# Reshaping a nanobody against a Knr4/Smi1-like protein

The target was a Knr4/Smi1-like domain-containing protein from Planctomycetia.

Target sequence: MADIDSLIQQLDQSGKDVFWQGKASQESIEKLESLLGSRLPVSFKTFLAEYGGGGVVEEEVSGIEDDDPTLEHRGTVYGDTLLCREDYSLPENLVVIYLGADDVVWCLDVSQFDGDECPVVAFDVFSKSTKPLAPTFNDFLAEYLTLRISA

Starting nanobody, numbered sequentially like the target: QVQLQESGGGLVQAGDSLRLSCAASGRTSRIYTIGWFRQAPGKEREFVAGIGWISGATHYADFVKGRFTISRDNVKNTVYLQMNSLKPEDTAVYYCAARIRTGFSTSPEDYDYWGQGTQVTVSS

This is the structural model for those sequences.
């Protein structure tokens, strides 16, 4: 697998407009899990701890804003997940990590843990079904970064 | 973090049309709703129309009565307010505003980022 920190450094140097929320505390990550009613995969918690969410501006991965997991804002994991539960009938086993234009909803499927990791899926807002995107969050993040470094 | 800039205001006669633009820049993925508000001299700022940034769902104040249409150009990150059949009582400064919190609102207090405003004057 490509080194995530190396890919982030390459993205930061690409000339694209990039935003990172900044480190989230262990306390805030644990509070987020409590609010969601589910544990999160280790790879995503590591990403939150180091970067807090973000990416290319306008295409940001959801995170924790101002080390406050309770904020119901666009771009927060909690806010985007609640929005999708209310507006798209998102199942409780899905946690939103990307909410984009054209009904794009990418989620962790926390019902499908294998050890400390669970897959990333695309949620279809019309059929209410899911399709696999990546076996783990780090696999998803590596692809996200690679595609945006060159595009 | 989000910047908004209105344009398209001016002086027109009753019955004329104008199209206002609201260009968004910065971290526009934070936007849940763009709303247009207006403020006439001596009056409070009032909701005119709103559009969901992701959903495209539209909302209109009752006084609009089908005369105004809100739309969004996803490529340009710009929201438009097409104002037809303008009346002297439409004279106001028009503001665009962005709400980052989920849930729809018509209250100015619930909007987080504001443009500078653009004057619309409708003479009889």

All structures and binding outcomes here are computed predictions, untested by experiment.

## CDR2 and CDR3 near D87 and H73

The first candidate was S55D+R101K. The binder's S55, in CDR2, had no consistent contact, while its R101, in CDR3, lay against the target's H73. With both changes in place, the target was predicted to be engaged better than by the starting design, and both were carried forward. K101 still rested on H73, and D55 sat near the target's D87, pairing like charges. These contacts did not explain the gain, and neither change could be credited alone.

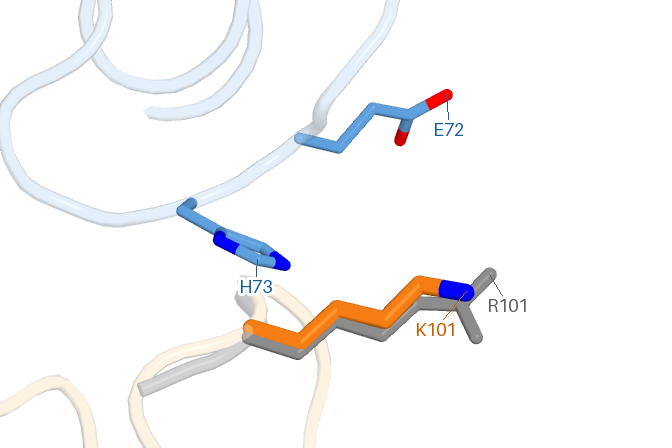
R101K beside target E72 and H73, with the old side chain gray, the new one orange and target residues blue. Only one of the repeated predictions is pictured each time, with dashes for its possible hydrogen bonds; some don't hold up in repeat predictions, and the text doesn't count them.

## CDR1 and the loops around R74

Next, R30H replaced a CDR1 arginine that formed a salt bridge with the target's E65. Compared with the best design so far, it produced far looser predicted binding. H30 hydrogen-bonded to target E60 and the R74 backbone and leaned on R74 and G75, but the salt bridge was gone. Histidine is shorter and mostly neutral, so it probably could not stand in for arginine's reach and charge.

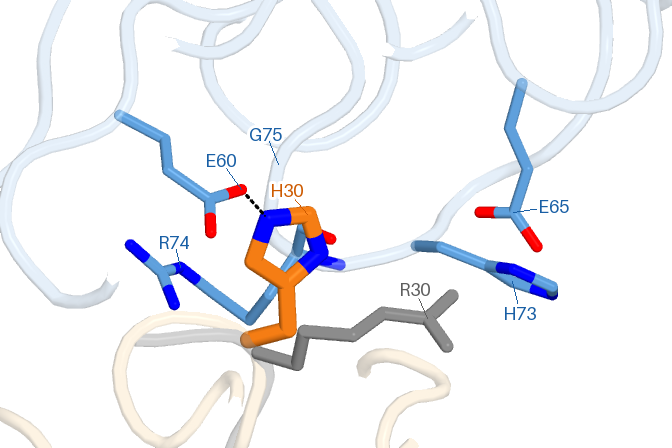
R30H with target E60, E65, R74 and G75.

The neighboring binder residue, S29, nestled against target E58 and made a backbone hydrogen bond to R74. For the S29Y variant, the computed strength of binding shrank sharply. Y29 made backbone hydrogen bonds to E58 and R74 and covered E58, E60 and G75, but the binder's R27 came off target V57, and its K101 came off H73. The ring may have wedged the surrounding loops away.

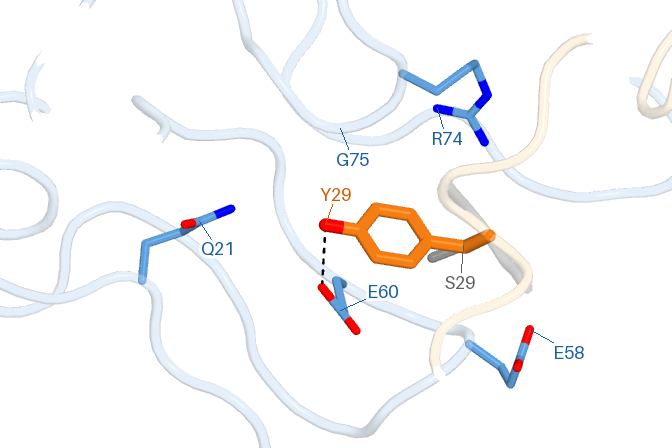
S29Y with target E58, E60, R74 and G75.

Y32M+I100T altered CDR1 and CDR3 together. Y32 had rested on target R74 and L83, while I100 lay against H73 and shared a main-chain hydrogen bond with R74. This form was predicted to grip the target far less tightly. No reliable pose emerged, so its contacts could not be read. Removing an aromatic ring and a hydrophobic side chain around R74 plausibly undermined the site, though the blame could not be divided.

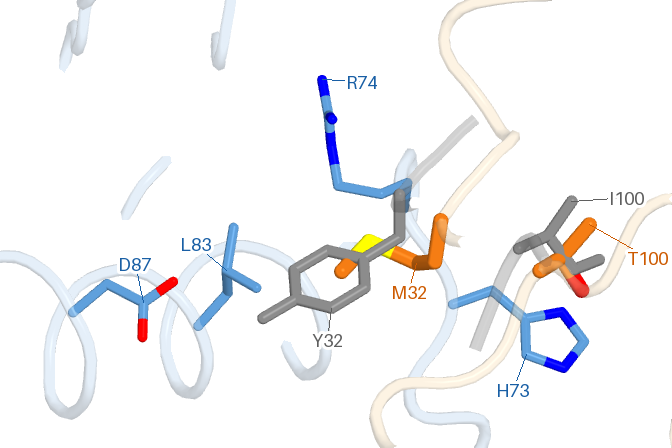
Y32M+I100T with target H73, R74 and L83.

S29N returned to the serine beside target E58 and R74. With it in place, the modelled target was engaged about as well as by the best design so far, and serine stayed. N29 kept serine's contacts and added a hydrogen bond to E60, while the binder's T28 lost its bond to E58. A compact polar residue apparently suited this acidic loop, with gain and loss roughly cancelling.

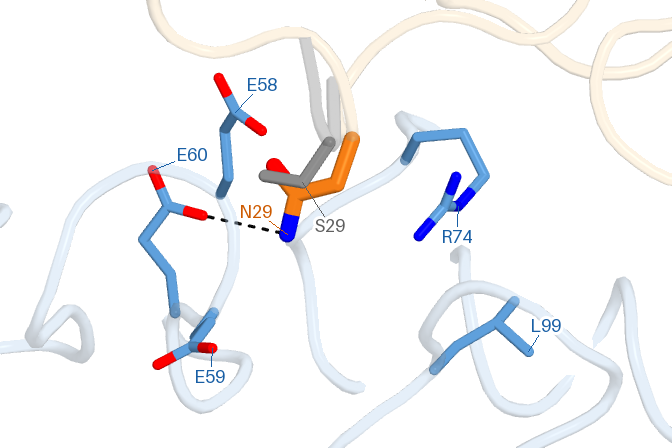
S29N with target E58, E60 and R74.

R30V put a small hydrophobic residue where arginine had paired with target E65. It produced looser predicted binding than the best design so far. V30 simply rested on R74, and the binder's T28 and S29 gained backbone hydrogen bonds to E58. Both replacements at position 30 had now given up the salt bridge, the likely common cost, although the contacts did not show why histidine fared worse.

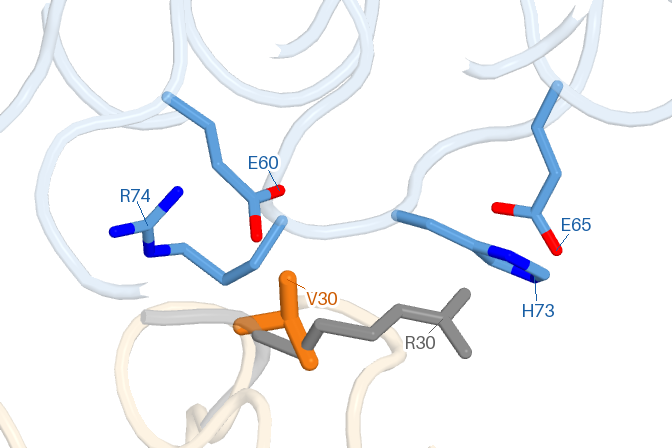
R30V with target E65 and R74.

## CDR3 along H73 and the L83 helix

T102V exchanged a hydroxyl for a methyl group in CDR3, where threonine had touched target L83 and bonded backbone to backbone with E72. The predicted strength of binding grew, and this became the best design so far. V102 kept both interactions and also packed against E72 and G79, while binder T28 and S29 picked up backbone bonds to E58. Valine has nearly threonine's shape, so its nonpolar surface probably matched the helix face at G79 and L83 better.

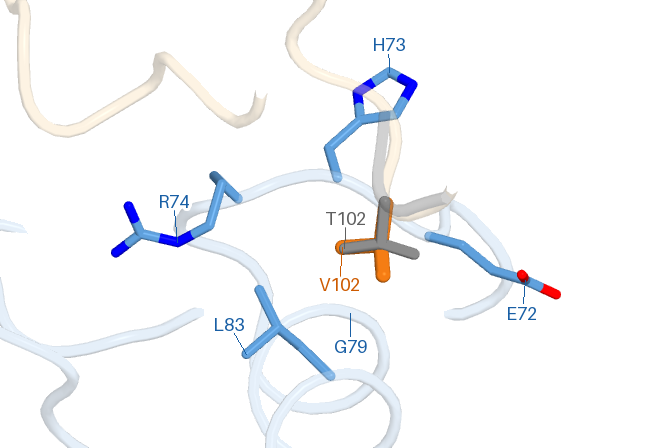
T102V with target E72, G79 and L83.

K101R+V102T restored the starting residues in place of the lysine on target H73 and the valine against E72, G79 and L83. This form was computed to grip less tightly, and was set aside. R101 still lay on H73, but T102 packed only on L83, and binder T28 lost its backbone bond to E58. That agreed with the preference for valine, without isolating any effect of position 101.

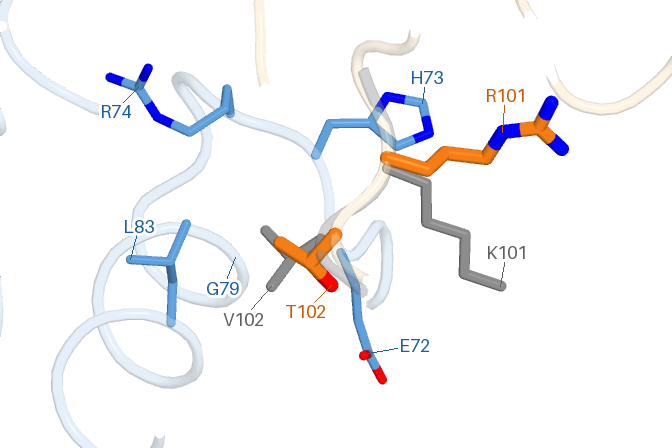
K101R+V102T with target E72, H73, G79 and L83.

I100Q made a polar residue of the isoleucine that lay on target H73 and bonded to the R74 backbone. The target was predicted to be engaged worse than by the best design so far. Q100 retained both contacts, and the binder's I54 even gained one with target Y88, so the contacts offered no clear cause. Perhaps a flexible amide covered the histidine ring less well than a branched hydrocarbon.

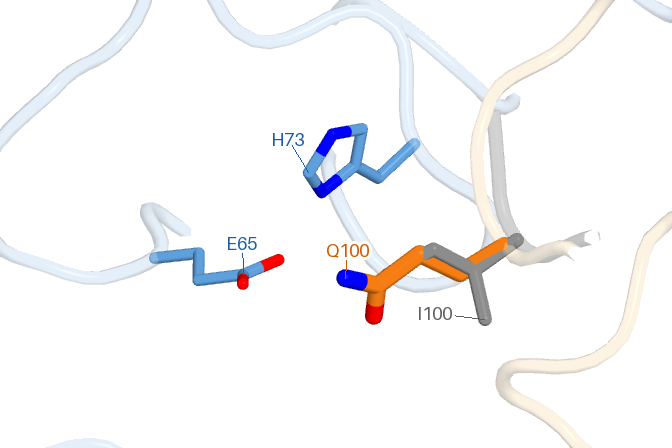
I100Q with target E65 and H73.

## From D87 across to the E58 loop

D55I removed the CDR2 negative charge that sat near target D87. It produced roughly equivalent predicted binding, so aspartate stayed. I55 settled against D87 and Y88, while binder T28 lost its backbone bond to E58. Since acidic and hydrophobic residues fared alike, this position seemed permissive, and any repulsion was probably mild.

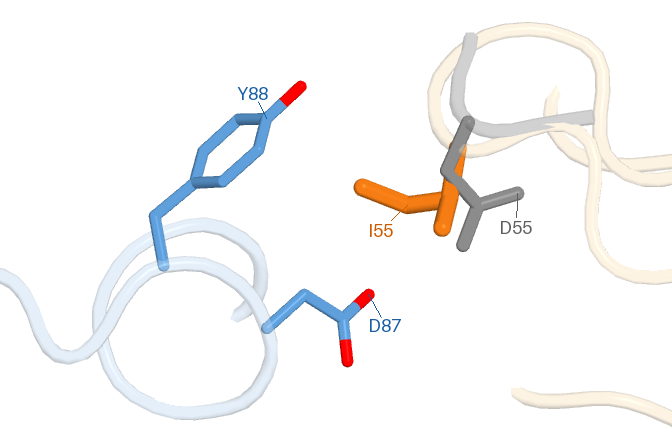
D55I with target D87 and Y88.

S29L replaced the serine that lay against target E58 and now made backbone hydrogen bonds to both E58 and R74. The computed strength of binding fell steeply, and the complex could not be modelled with confidence. Leucine is close in size to the tolerated asparagine, so bulk alone was an unlikely explanation. A sizeable, largely nonpolar group, whether leucine or tyrosine, seemed ill suited to these glutamates.

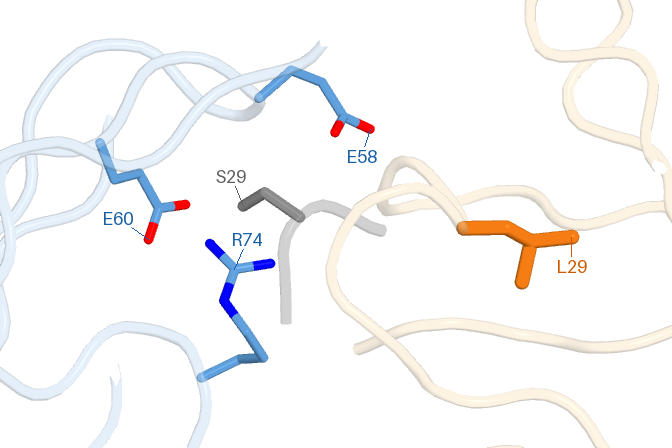
S29L, laid onto the earlier design's pose, with target E58, E60 and R74.

G26S+R27L changed the start of CDR1. G26 had only grazed target V57 and E58, whereas R27 lay across F19 and V57 and formed a salt bridge with E60. This form was predicted to grip far less tightly. S26 brushed E58, L27 kept the packing on F19 and V57, and binder S29 gained a hydrogen bond to E60. The missing salt bridge was a likely cost, but losing glycine's backbone freedom could also have mattered.

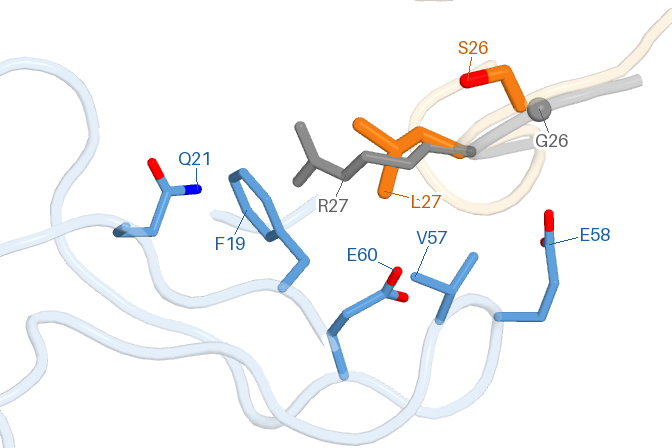
G26S+R27L with target F19, V57, E58 and E60.

## Between R74 and the neighboring strands

I54L moved the branch point of a CDR2 side chain that had rested on target R74. With it in place, the target was predicted to be engaged better, making this the best design so far. L54 packed instead on L99, in a target strand. Leucine's shape presumably let it reach a more fully hydrophobic partner.

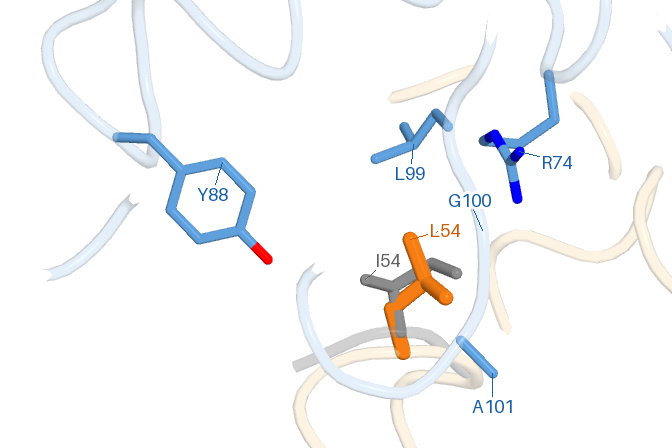
I54L with target R74 and L99.

L54Y+V102L enlarged both the leucine on target L99 and the valine on G79 and L83. The pair produced looser predicted binding than the best design so far. Y54 left L99 to pack on and hydrogen-bond with R74. L102 kept its backbone bond to E72 and spread over E72, G79, L82 and L83. Broader contact did not mean a better fit; losing L99 or crowding the helix could each have been responsible.

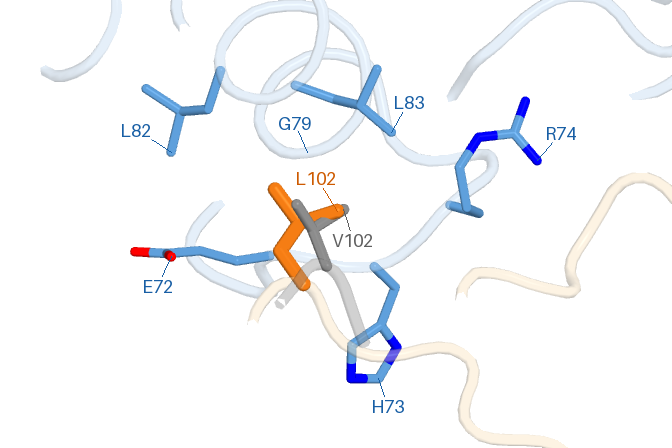
The V102L change with target E72, G79, L82 and L83.

R27Q+I100V altered the arginine on target F19, V57 and E60 and the isoleucine on H73 and R74. The predicted strength of binding shrank, and neither change was kept. Q27 touched only F19, V100 retained isoleucine's contacts, and binder S29 gained a hydrogen bond to E60. The lost salt bridge was again a suspect, though the smaller valine might have contributed.

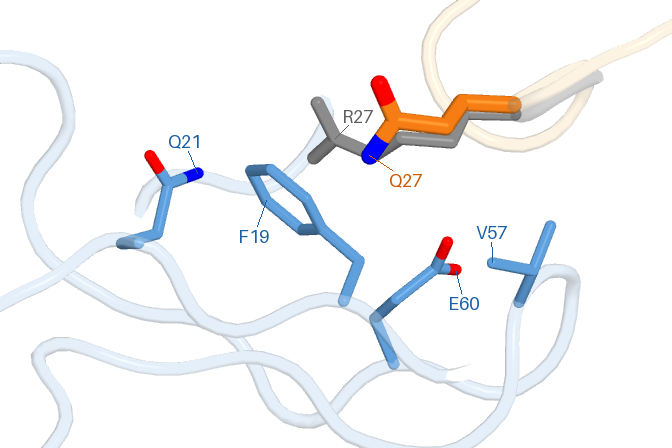
The R27Q change with target F19, V57 and E60.

## The interface as a whole

The best design overall carried I54L+S55D+R101K+T102V. It was predicted to bind far better than the starting nanobody, with a confidently modelled interface.

Final sequence: QVQLQESGGGLVQAGDSLRLSCAASGRTSRIYTIGWFRQAPGKEREFVAGIGWLDGATHYADFVKGRFTISRDNVKNTVYLQMNSLKPEDTAVYYCAARIKVGFSTSPEDYDYWGQGTQVTVSS

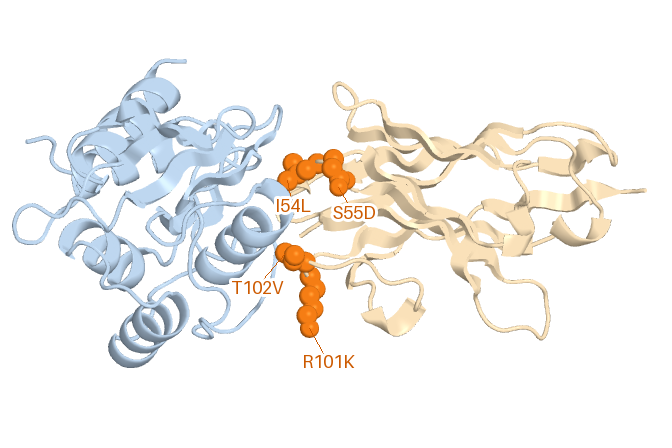
The final complex, with the target pale blue, the binder pale orange and side chains that differ from the start as orange spheres.

The predictions favored long, positive side chains facing the target's acidic loops: binder R30 for E65 and, on evidence from paired changes only, R27 for E60, F19 and V57. Between them, T28 and S29 bonded to E58, and position 29 preferred a small polar residue.

Around target E72, H73 and R74, the favored designs combined CDR3 backbone hydrogen bonds with modest hydrophobic side chains: I100 on H73, V102 on G79 and L83, and CDR2's L54 on L99. Y32 and K101 were retained but never tested singly, and position 55 accepted aspartate or isoleucine.

The predictions argued against giving up either CDR1 salt bridge, placing leucine or tyrosine at 29, putting glutamine at 100, or enlarging 54 and 102 together just to touch more of the target.